Researcher: The target is a bacterial type II toxin-antitoxin system HicB family antitoxin, possibly just one domain of it: MRNYQFTVIVQQDEEGNYLAICPALQGCYAEGETPEEALGYLREVIQLHIEDRQARQEPIYEELFSQRLDIAA

The starting antibody Fv, numbered sequentially along each chain, is: VH: EVQLVESGGGLVQPGGSLRLSCAASGFTFDDYYMSWVRQAPGKGPEWVANINPGGSRTHYVDSVKGRFTISRDNAKNSLYLQMNSLRAEDTAVYYCARLKGPFRAFDYWGQGTLVTVSS VL: DIQMTQSPSSLSASVGDRVTVTCRASEFIDYYLNWYQQKPGKAPKVLIYAATRSESGVPSRFSGSGSGTDFTLTISSLQPEDFATYYCQQGLGYSPTFGQGTKLEIK

Predicted starting complex, target first:
């Protein structure tokens, strides 16, 4: 069993639901009624993405770093 | 064994009301999102409503908003659909279904109860 | 609403044939796609969830593939009991939608 680490982001949408996102995996997100539900669901979705890439022998690129940028608009 | 048993369907005139019930057994009812899904004759299924395990959040297809109310009684392991202001296009078999996350599959369905809305 | 379009609407095949049914989503749904079998007079039964995962008790001849917007259900060797209508359904959010169905008939 290989252990992976991913940065995840949780946002609240305008309907009051929570969106948990794994940016390192394209299209990998999950929606829940609480941050905890969204993160729990995201763990399952991440696992599916990893398994599908492994089955196709595609690389899983790990994050080098993440950074918050201040942008004046 | 998971079982979902619907009741309360029947013939009703346009503008009328019906209340559907679903009795659940064989699983921990208050752990699951529950749904009503309907299927008009000769058509595919159409999701109607969802309710979360605690009963505090609901979702509806646009065509029934304001007319239908989903509810649950976790002490009785029962799911309900109150249907008001019924229209001919609401004619369908109504299924009680369990929703399985995170991919939101309907993994168990009841046998269905027929609602006919006809003049 | 996310619109699900199935192809073909119906098909005829013989026992032993390999059969494919396709489903296309109007927007990206990742792996949030489920497949159902429905026989006349019965409720639908889930076969495949998460695009590729088989539900417990589903015969191995049924398989799902695809992601994003294009999905396929395959029956590797058609059996007489596989006469049914097949539906895809997206589960991305709390407003699921179904395809219009593919009716599979024996030749």
């Amino acid at each position: 069993m290989r252990n992976y680490q991913f940065t995840v982001i949780v946002q609240q949408d305008e309907e009051g639901n929570y969106l948990a996102i794994c940016p390192a995996l394209q299209g990998c997100y999950a929606e829940g009624e609480t941050p905890e539900e969204a993160l729990g669901y995201l763990r399952e979705v991440i696992q599916l993405h990893i398994e599908d890439r492994q089955a196709r022998q595609e690389p899983i690129y790990e994050e080098l770093f993440s950074q918050r940028l201040d942008i004046a608009a | 064994e998971v079982q979902l048993v619907e009741s309360g369907g029947g013939l009703v005139q346009p503008g009328g009301s019906l209340r559907l019930s679903c009795a659940a057994s064989g699983f921990t009812f208050d752990d699951y999102y529950m749904s009503w899904v309907r299927q008009a004759p000769g058509k595919g299924p159409e999701w109607v409503a969802n309710i979360n395990p605690g009963g505090s959040r609901t979702h509806y297809v646009d065509s029934v908003k304001g007319r239908f109310t989903i509810s649950r009684d976790n002490a009785k392991n029962s799911l309900y659909l109150q249907m008001n202001s019924l229209r001919a296009e609401d004619t369908a078999v109504y299924y009680c279904a369990r929703l399985k996350g995170p991919f939101r599959a309907f993994d168990y369905w009841g046998q269905g109860t027929l609602v006919t809305v006809s003049s | 609403d996310i619109q699900m379009t199935q192809s073909p609407s119906s098909l005829s095949a013989s026992v032993g044939d390999r059969v494919t049914v396709t489903c296309r989503a109007s927007e990206f749904i990742d792996y949030y796609l489920n497949w159902y079998q429905q026989k006349p007079g019965k409720a639908p039964k889930v076969l495949i969830y998460a695009a590729t995962r088989s539900e417990s008790g589903v015969p191995s001849r049924f398989s799902g593939s695809g992601s994003g917007t294009d999905f396929t259900l395959t029956i590797s060797s058609l059996q007489p009991e596989d006469f049914a209508t097949y539906y895809c359904q997206q589960g991305l959010g709390y407003s699921p939608t179904f395809g219009q169905g593919t009716k599979l008939e024996i030749k």

Modeller: All structures and binding changes here are computed predictions, unconfirmed by measurement.

Researcher: What does light-chain p.Glu55Gln do to the predicted strength of the complex?

Modeller: Nothing notable. It removes a negative charge from CDR-L2, but neither version settles into a reliable pose. The starting design remains the current lead.

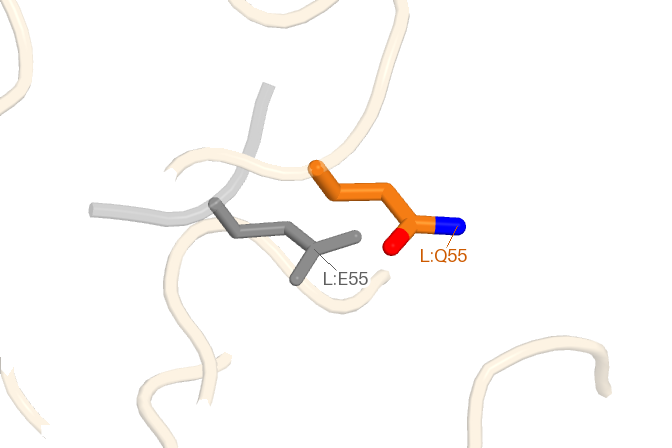
Light-chain p.Glu55Gln has no target residue near enough to draw; close-ups show old side chains gray, new ones orange and target residues blue. These views use one predicted model apiece and draw its polar contacts as dashes; a bond that most other predictions lack is treated as absent in the text.

Researcher: Do heavy-chain p.Tyr33Glu and p.Phe103Arg weaken or strengthen the modelled grip?

Modeller: They weaken it and are dropped. Aromatic rings in CDR-H1 and CDR-H3 give way to charges, but with the pose uncertain, no contact explains the loss.

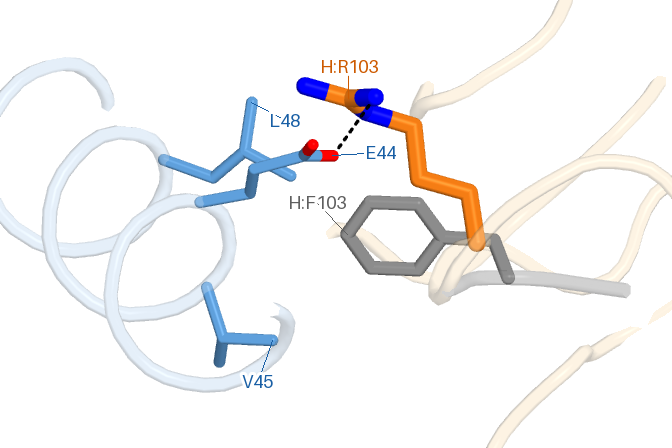
Heavy-chain p.Phe103Arg with target Glu44, Val45 and Leu48.

Researcher: Would heavy-chain p.Tyr33Leu and p.Pro102Arg with light-chain p.Tyr32Asn be preferred over the current lead?

Modeller: No, the lead is predicted to bind better. CDR-H1 and CDR-L1 each lose a ring and CDR-H3 loses a rigid proline, with placement still unresolved.

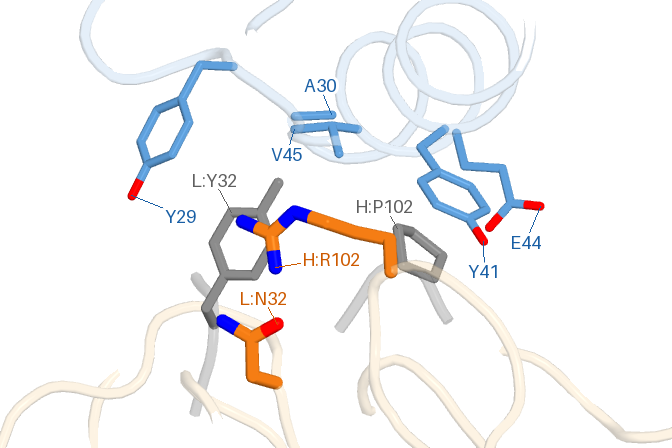
Heavy-chain p.Pro102Arg and light-chain p.Tyr32Asn with target Tyr29, Tyr41 and Val45.

Researcher: Is heavy-chain p.Arg104Tyr with light-chain p.Tyr31Asn predicted to give a better binder?

Modeller: No, a worse one. CDR-H3 gives up a positive charge and CDR-L1 a ring, and no dependable interface appears.

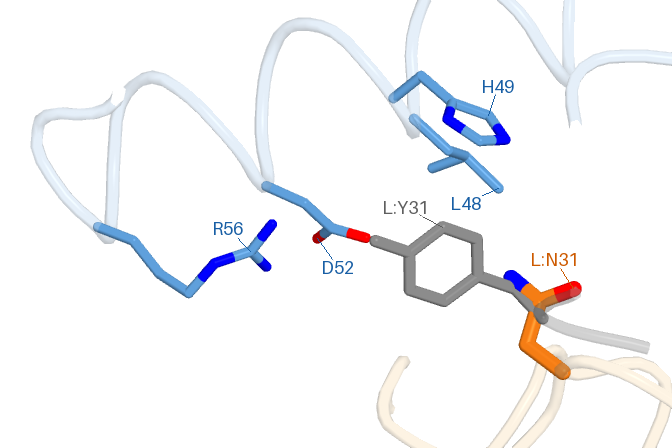
Light-chain p.Tyr31Asn with target Leu48, His49 and Asp52.

Researcher: Do light-chain p.Tyr32Leu and p.Tyr94Ala leave the target bound more firmly?

Modeller: No, less firmly in the prediction. Both remove aromatic surface, from CDR-L1 and CDR-L3, though the pose is too doubtful to show why that matters.

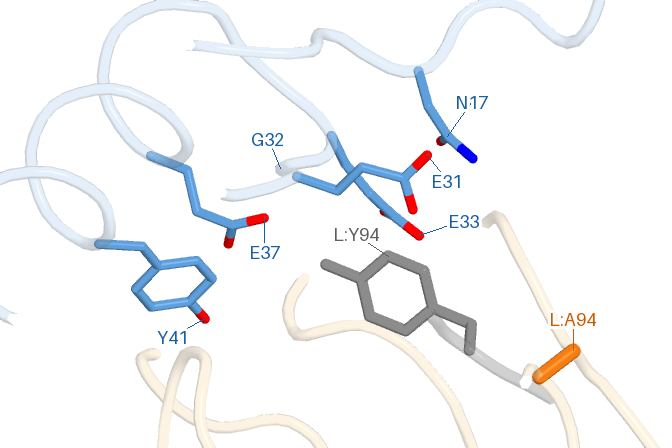
Light-chain p.Tyr94Ala with target Asn17, Glu31 and Glu33.

Researcher: What do heavy-chain p.His59Ser and light-chain p.Tyr31Leu do to the complex?

Modeller: They are predicted to weaken it. Side chains shrink in CDR-H2 and CDR-L1, and neither replacement can be blamed individually.

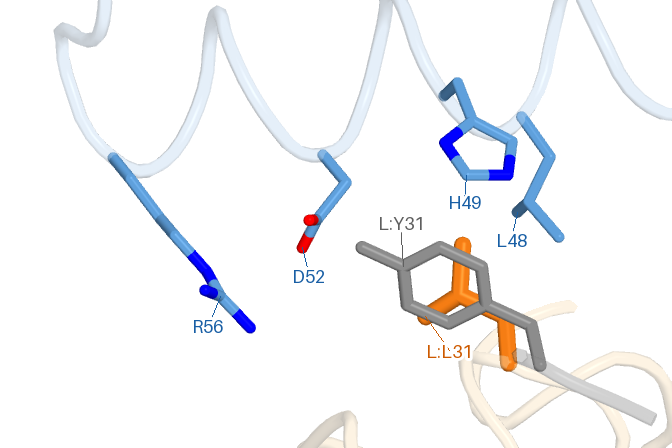
Light-chain p.Tyr31Leu with target Leu48, His49 and Asp52.

Researcher: Do light-chain p.Tyr32Glu and p.Tyr94Ala loosen or tighten the computed hold?

Modeller: They loosen it, again without a settled pose. Both pairings that remove these two tyrosines lose out, whether position 32 becomes hydrophobic or acidic.

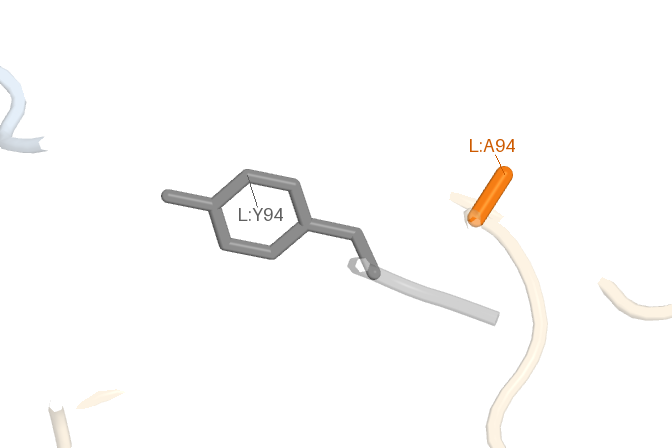
Light-chain p.Tyr94Ala, with the old binder overlaid on the new pose and no target residue near enough to draw.

Researcher: Would you prefer heavy-chain p.Asn52His, p.His59Lys and p.Pro102Phe to the current lead?

Modeller: No, predicted binding favors the lead. Adding charge and rings across CDR-H2 and CDR-H3 produces no trustworthy contacts to interpret.

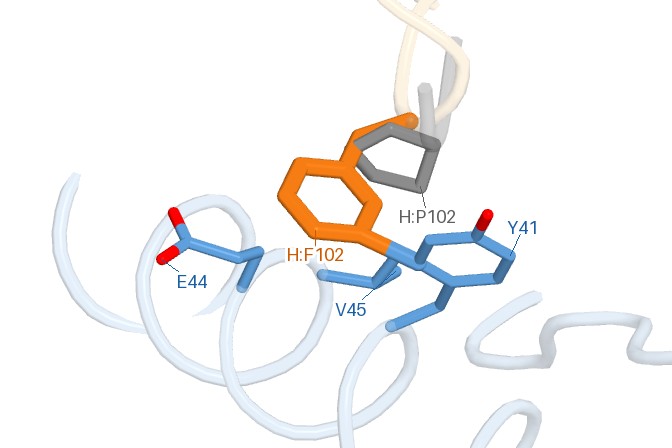
Heavy-chain p.Pro102Phe with target Tyr41, Glu44 and Val45.

Researcher: Is the candidate with heavy-chain p.Phe103Ala and p.Arg104Gly expected to bind better?

Modeller: No, worse. CDR-H3 loses two large side chains and may become floppier, but its position on the target stays unclear.

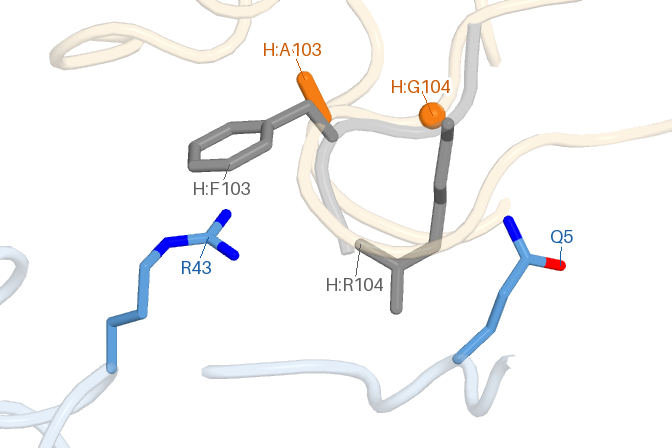
Heavy-chain p.Phe103Ala and p.Arg104Gly with target Gln5 and Arg43, the old binder overlaid on the new pose.

Researcher: Is the target held more firmly with heavy-chain p.Pro102Val and light-chain p.Arg53Ser?

Modeller: No, the computed hold is weaker. CDR-H3 loses its proline and CDR-L2 a positive charge. With no reliable pose, the cause is open, and the starting design still leads.

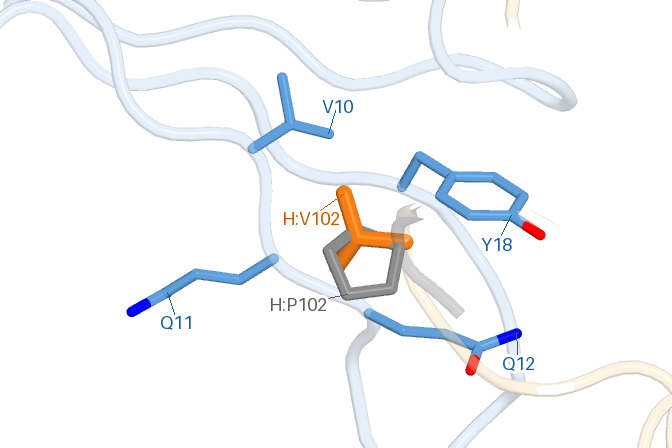
Heavy-chain p.Pro102Val with target Val10, Gln12 and Tyr18, the old binder overlaid on the new pose.

Researcher: What does heavy-chain p.Pro53Lys with light-chain p.Tyr32Phe and p.Leu92Tyr do to predicted binding?

Modeller: It strengthens it greatly, and this candidate becomes the current lead. A defined interface now emerges. Heavy-chain Lys53, in CDR-H2, lies against target Glu33 and forms a salt bridge with target Glu37, a natural match for an acidic patch.

Light-chain Phe32 keeps a ring but sheds the hydroxyl, which plausibly suits its hydrophobic neighbors, target Tyr29 and Val45. Light-chain Tyr92, in CDR-L3, rests against that same Tyr29 and makes a backbone hydrogen bond to it. The credit belongs to the three together.

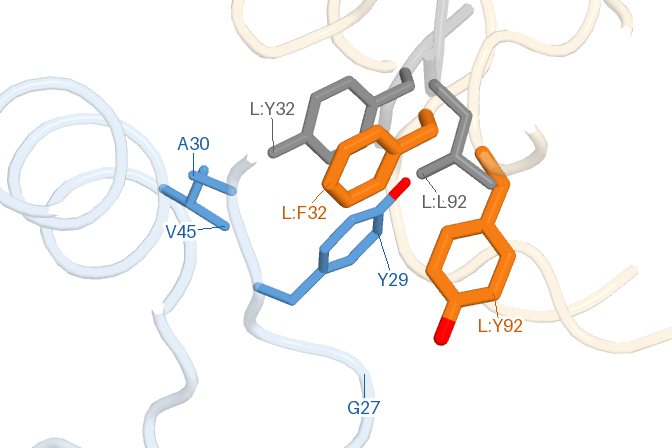
Light-chain p.Tyr32Phe and p.Leu92Tyr with target Gly27, Tyr29 and Val45.

Researcher: Does light-chain p.Tyr92Trp strengthen or weaken the modelled grip?

Modeller: It weakens it, so tyrosine stays. Tryptophan loses the packing and backbone bond with target Tyr29 and only grazes target Gly27. Heavy-chain Arg104 and light-chain Phe32 also lose hold of Tyr29, and light-chain Phe28 leaves target Gln26. Light-chain Tyr94 gains a hydrogen bond to target Glu31, apparently too little to compensate. The larger ring probably disrupts a close fit.

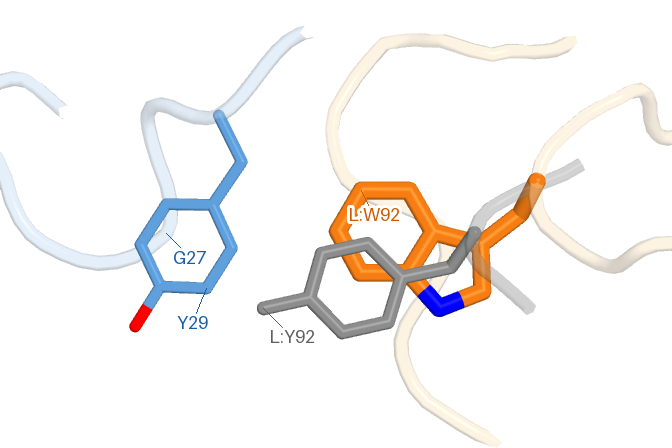
Light-chain p.Tyr92Trp with target Gly27 and Tyr29.

Researcher: Would heavy-chain p.Gly101Leu be preferred for engaging the target?

Modeller: Yes, it is predicted to bind better and becomes the current lead. This CDR-H3 glycine only brushes target Tyr41, whereas leucine packs against both Tyr41 and target Glu31, probably filling a gap. Around Glu31, heavy-chain Arg57 gains a salt bridge and light-chain Tyr94 loses its packing.

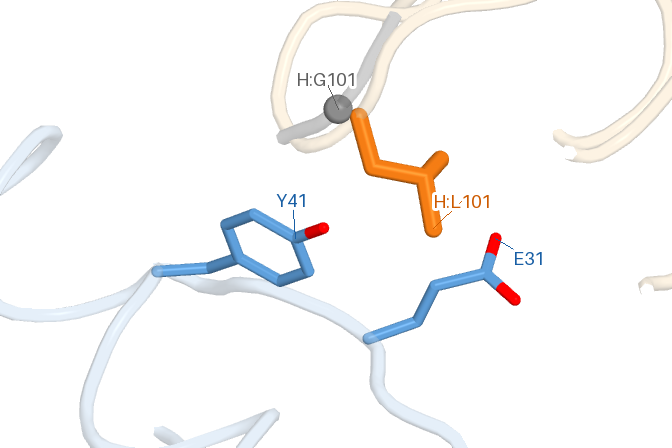
Heavy-chain p.Gly101Leu with target Glu31 and Tyr41.

Researcher: Is the candidate with light-chain p.Asp30Ser and p.Tyr31Leu predicted to be better?

Modeller: Yes, and both CDR-L1 replacements carry forward. Serine keeps aspartate's packing on target Gly27 and hydrogen bond to target His49, and adds a bond to the Gly27 backbone. Shedding a negative charge may also help on this acidic target.

Leucine retains tyrosine's packing against target Leu48, His49 and Asp52. The hydrogen bond to Asp52 is lost, but light-chain framework Ser67 now supplies one. Heavy-chain Arg57 loses its bridge to target Glu31. This same leucine appears in an earlier losing pair, so its value may depend on context.

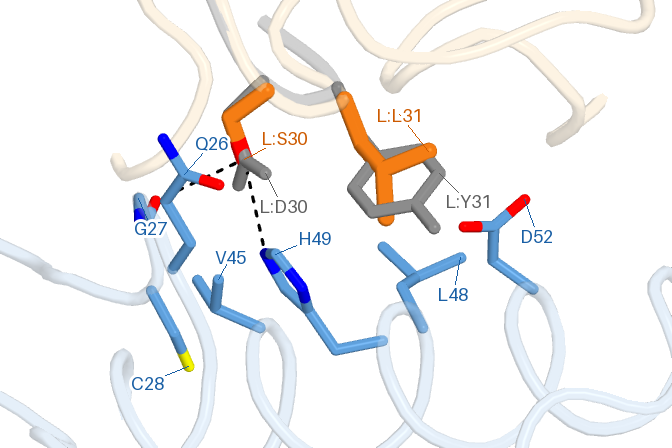
Light-chain p.Asp30Ser and p.Tyr31Leu with target Gly27, Leu48, His49 and Asp52.

Researcher: Do light-chain p.Thr52Val and p.Gly93Ser secure the target more firmly?

Modeller: No, about as firmly in the prediction, so the lead stands. Before and after, position 52 in CDR-L2 merely skims target Leu48, and position 93 in CDR-L3 skims target Tyr29. Both seem peripheral.

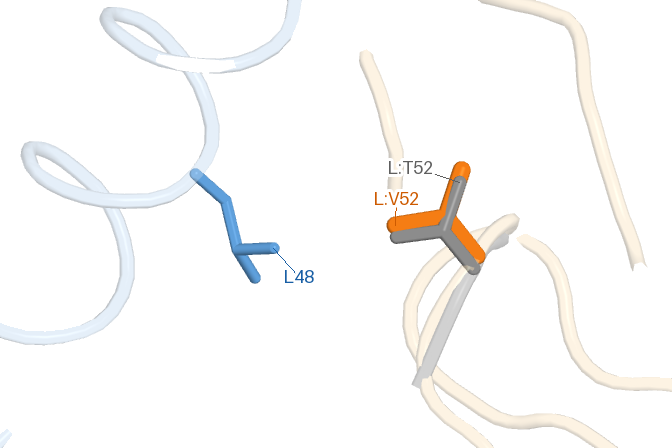
Light-chain p.Thr52Val with target Leu48.

Researcher: What do heavy-chain p.Arg57His and p.Arg104Ile do to the strength of the complex?

Modeller: They sharply weaken predicted binding and are dropped. Arg104, in CDR-H3, hydrogen-bonds to target Tyr29 and forms a salt bridge with target Glu31. Isoleucine can do neither and makes no lasting contact. In CDR-H2, histidine keeps arginine's packing on target Glu15 and bonds to its backbone, but loses target Asn17.

Heavy-chain Tyr33 and Leu101 also lose Glu31, and heavy-chain His59 loses its bond to Glu15, while heavy-chain Lys53 gains a backbone bond to target Glu33. The collapse around Glu31 is a likely cause, though neither replacement is tried alone.

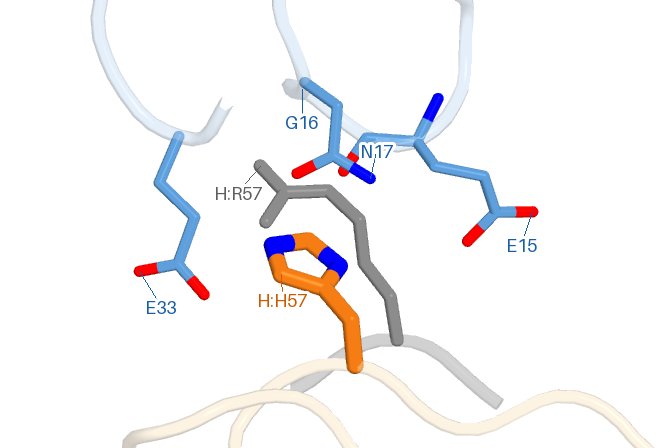
Heavy-chain p.Arg57His with target Glu15, Gly16, Asn17 and Glu33.

Researcher: Do light-chain p.Ser54Leu and p.Glu55Gln weaken or strengthen the grip?

Modeller: Neither; the computed grip is essentially unchanged, and the lead stays. These CDR-L2 positions make no stable target contact in either form. Elsewhere, target Glu33 trades a hydrogen bond with heavy-chain Tyr33 for a backbone bond with heavy-chain Lys53.

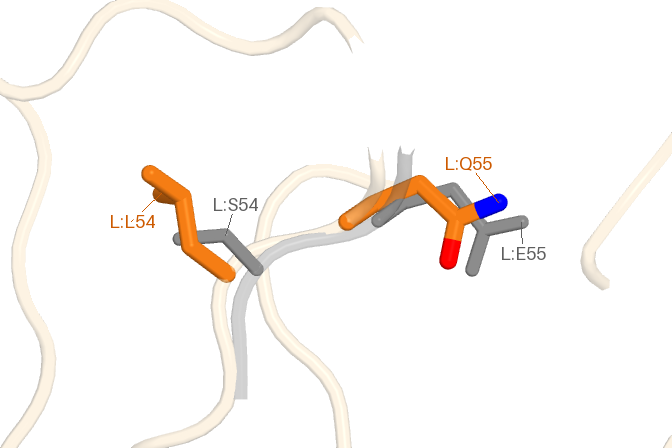
Light-chain p.Ser54Leu and p.Glu55Gln, with no target residue near enough to draw.

Researcher: Would heavy-chain p.Leu101Gly with light-chain p.Leu31His be preferred over the current lead?

Modeller: No, the lead is predicted to bind better. Glycine gives up leucine's packing on target Glu31 and Tyr41, reversing an earlier gain. Heavy-chain Tyr33 loses its bond to Glu31, although light-chain Tyr94 packs there again. Histidine still meets target His49 and Asp52 and adds a hydrogen bond to Asp52, but loses target Leu48. Reduced hydrophobic packing plausibly outweighs that bond.

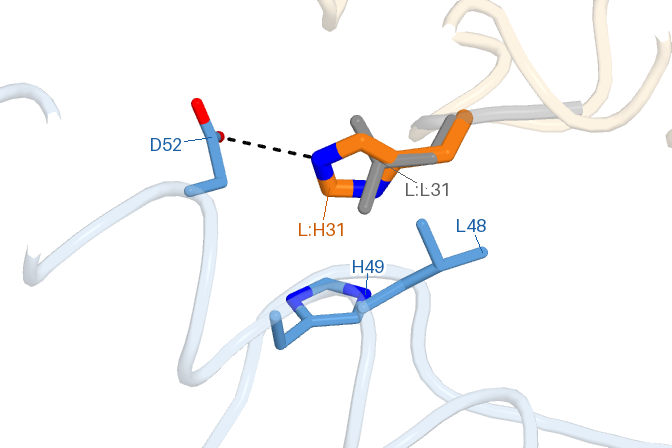
Light-chain p.Leu31His with target Leu48, His49 and Asp52.

Researcher: Which design is best overall?

Modeller: The one carrying heavy-chain p.Pro53Lys and p.Gly101Leu with light-chain p.Asp30Ser, p.Tyr31Leu, p.Tyr32Phe and p.Leu92Tyr. It has a confidently modelled interface and is predicted to bind far better than the start: VH: EVQLVESGGGLVQPGGSLRLSCAASGFTFDDYYMSWVRQAPGKGPEWVANINKGGSRTHYVDSVKGRFTISRDNAKNSLYLQMNSLRAEDTAVYYCARLKLPFRAFDYWGQGTLVTVSS VL: DIQMTQSPSSLSASVGDRVTVTCRASEFISLFLNWYQQKPGKAPKVLIYAATRSESGVPSRFSGSGSGTDFTLTISSLQPEDFATYYCQQGYGYSPTFGQGTKLEIK

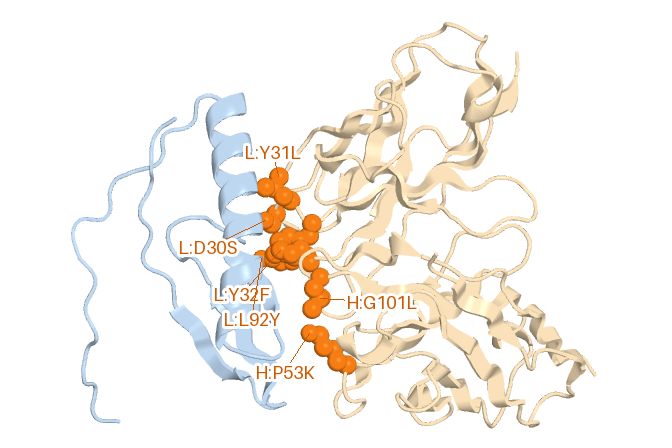
The final complex, with the target pale blue, the binder pale orange and side chains that differ from the start as orange spheres.

Researcher: What does this target want from a binder?

Modeller: The predictions favor positive and hydrogen-bonding side chains against its acidic patches. Heavy-chain Arg104 pairs with target Glu31, heavy-chain Lys53 with target Glu37, and light-chain Arg53 with target Glu51. Heavy-chain Tyr33 bonds to target Glu31 and Glu33, heavy-chain His59 to target Glu15, and light-chain Tyr94 to target Asp13.

The helical face of target Tyr41, Val45 and Leu48 favors hydrophobic cover, supplied by heavy-chain Leu101, Pro102 and Phe103 and light-chain Leu31. Target Tyr29 suits closely fitted rings, light-chain Phe32 and Tyr92, while the small, polar light-chain Ser30 fits beside target Gly27.

The predictions argue against tryptophan at light-chain 92, glycine at heavy-chain 101 and removing heavy-chain Arg57 and Arg104 together. Little gain is expected from the replacements tried at light-chain 52, 54, 55 and 93, which lie at or beyond the edge of the interface.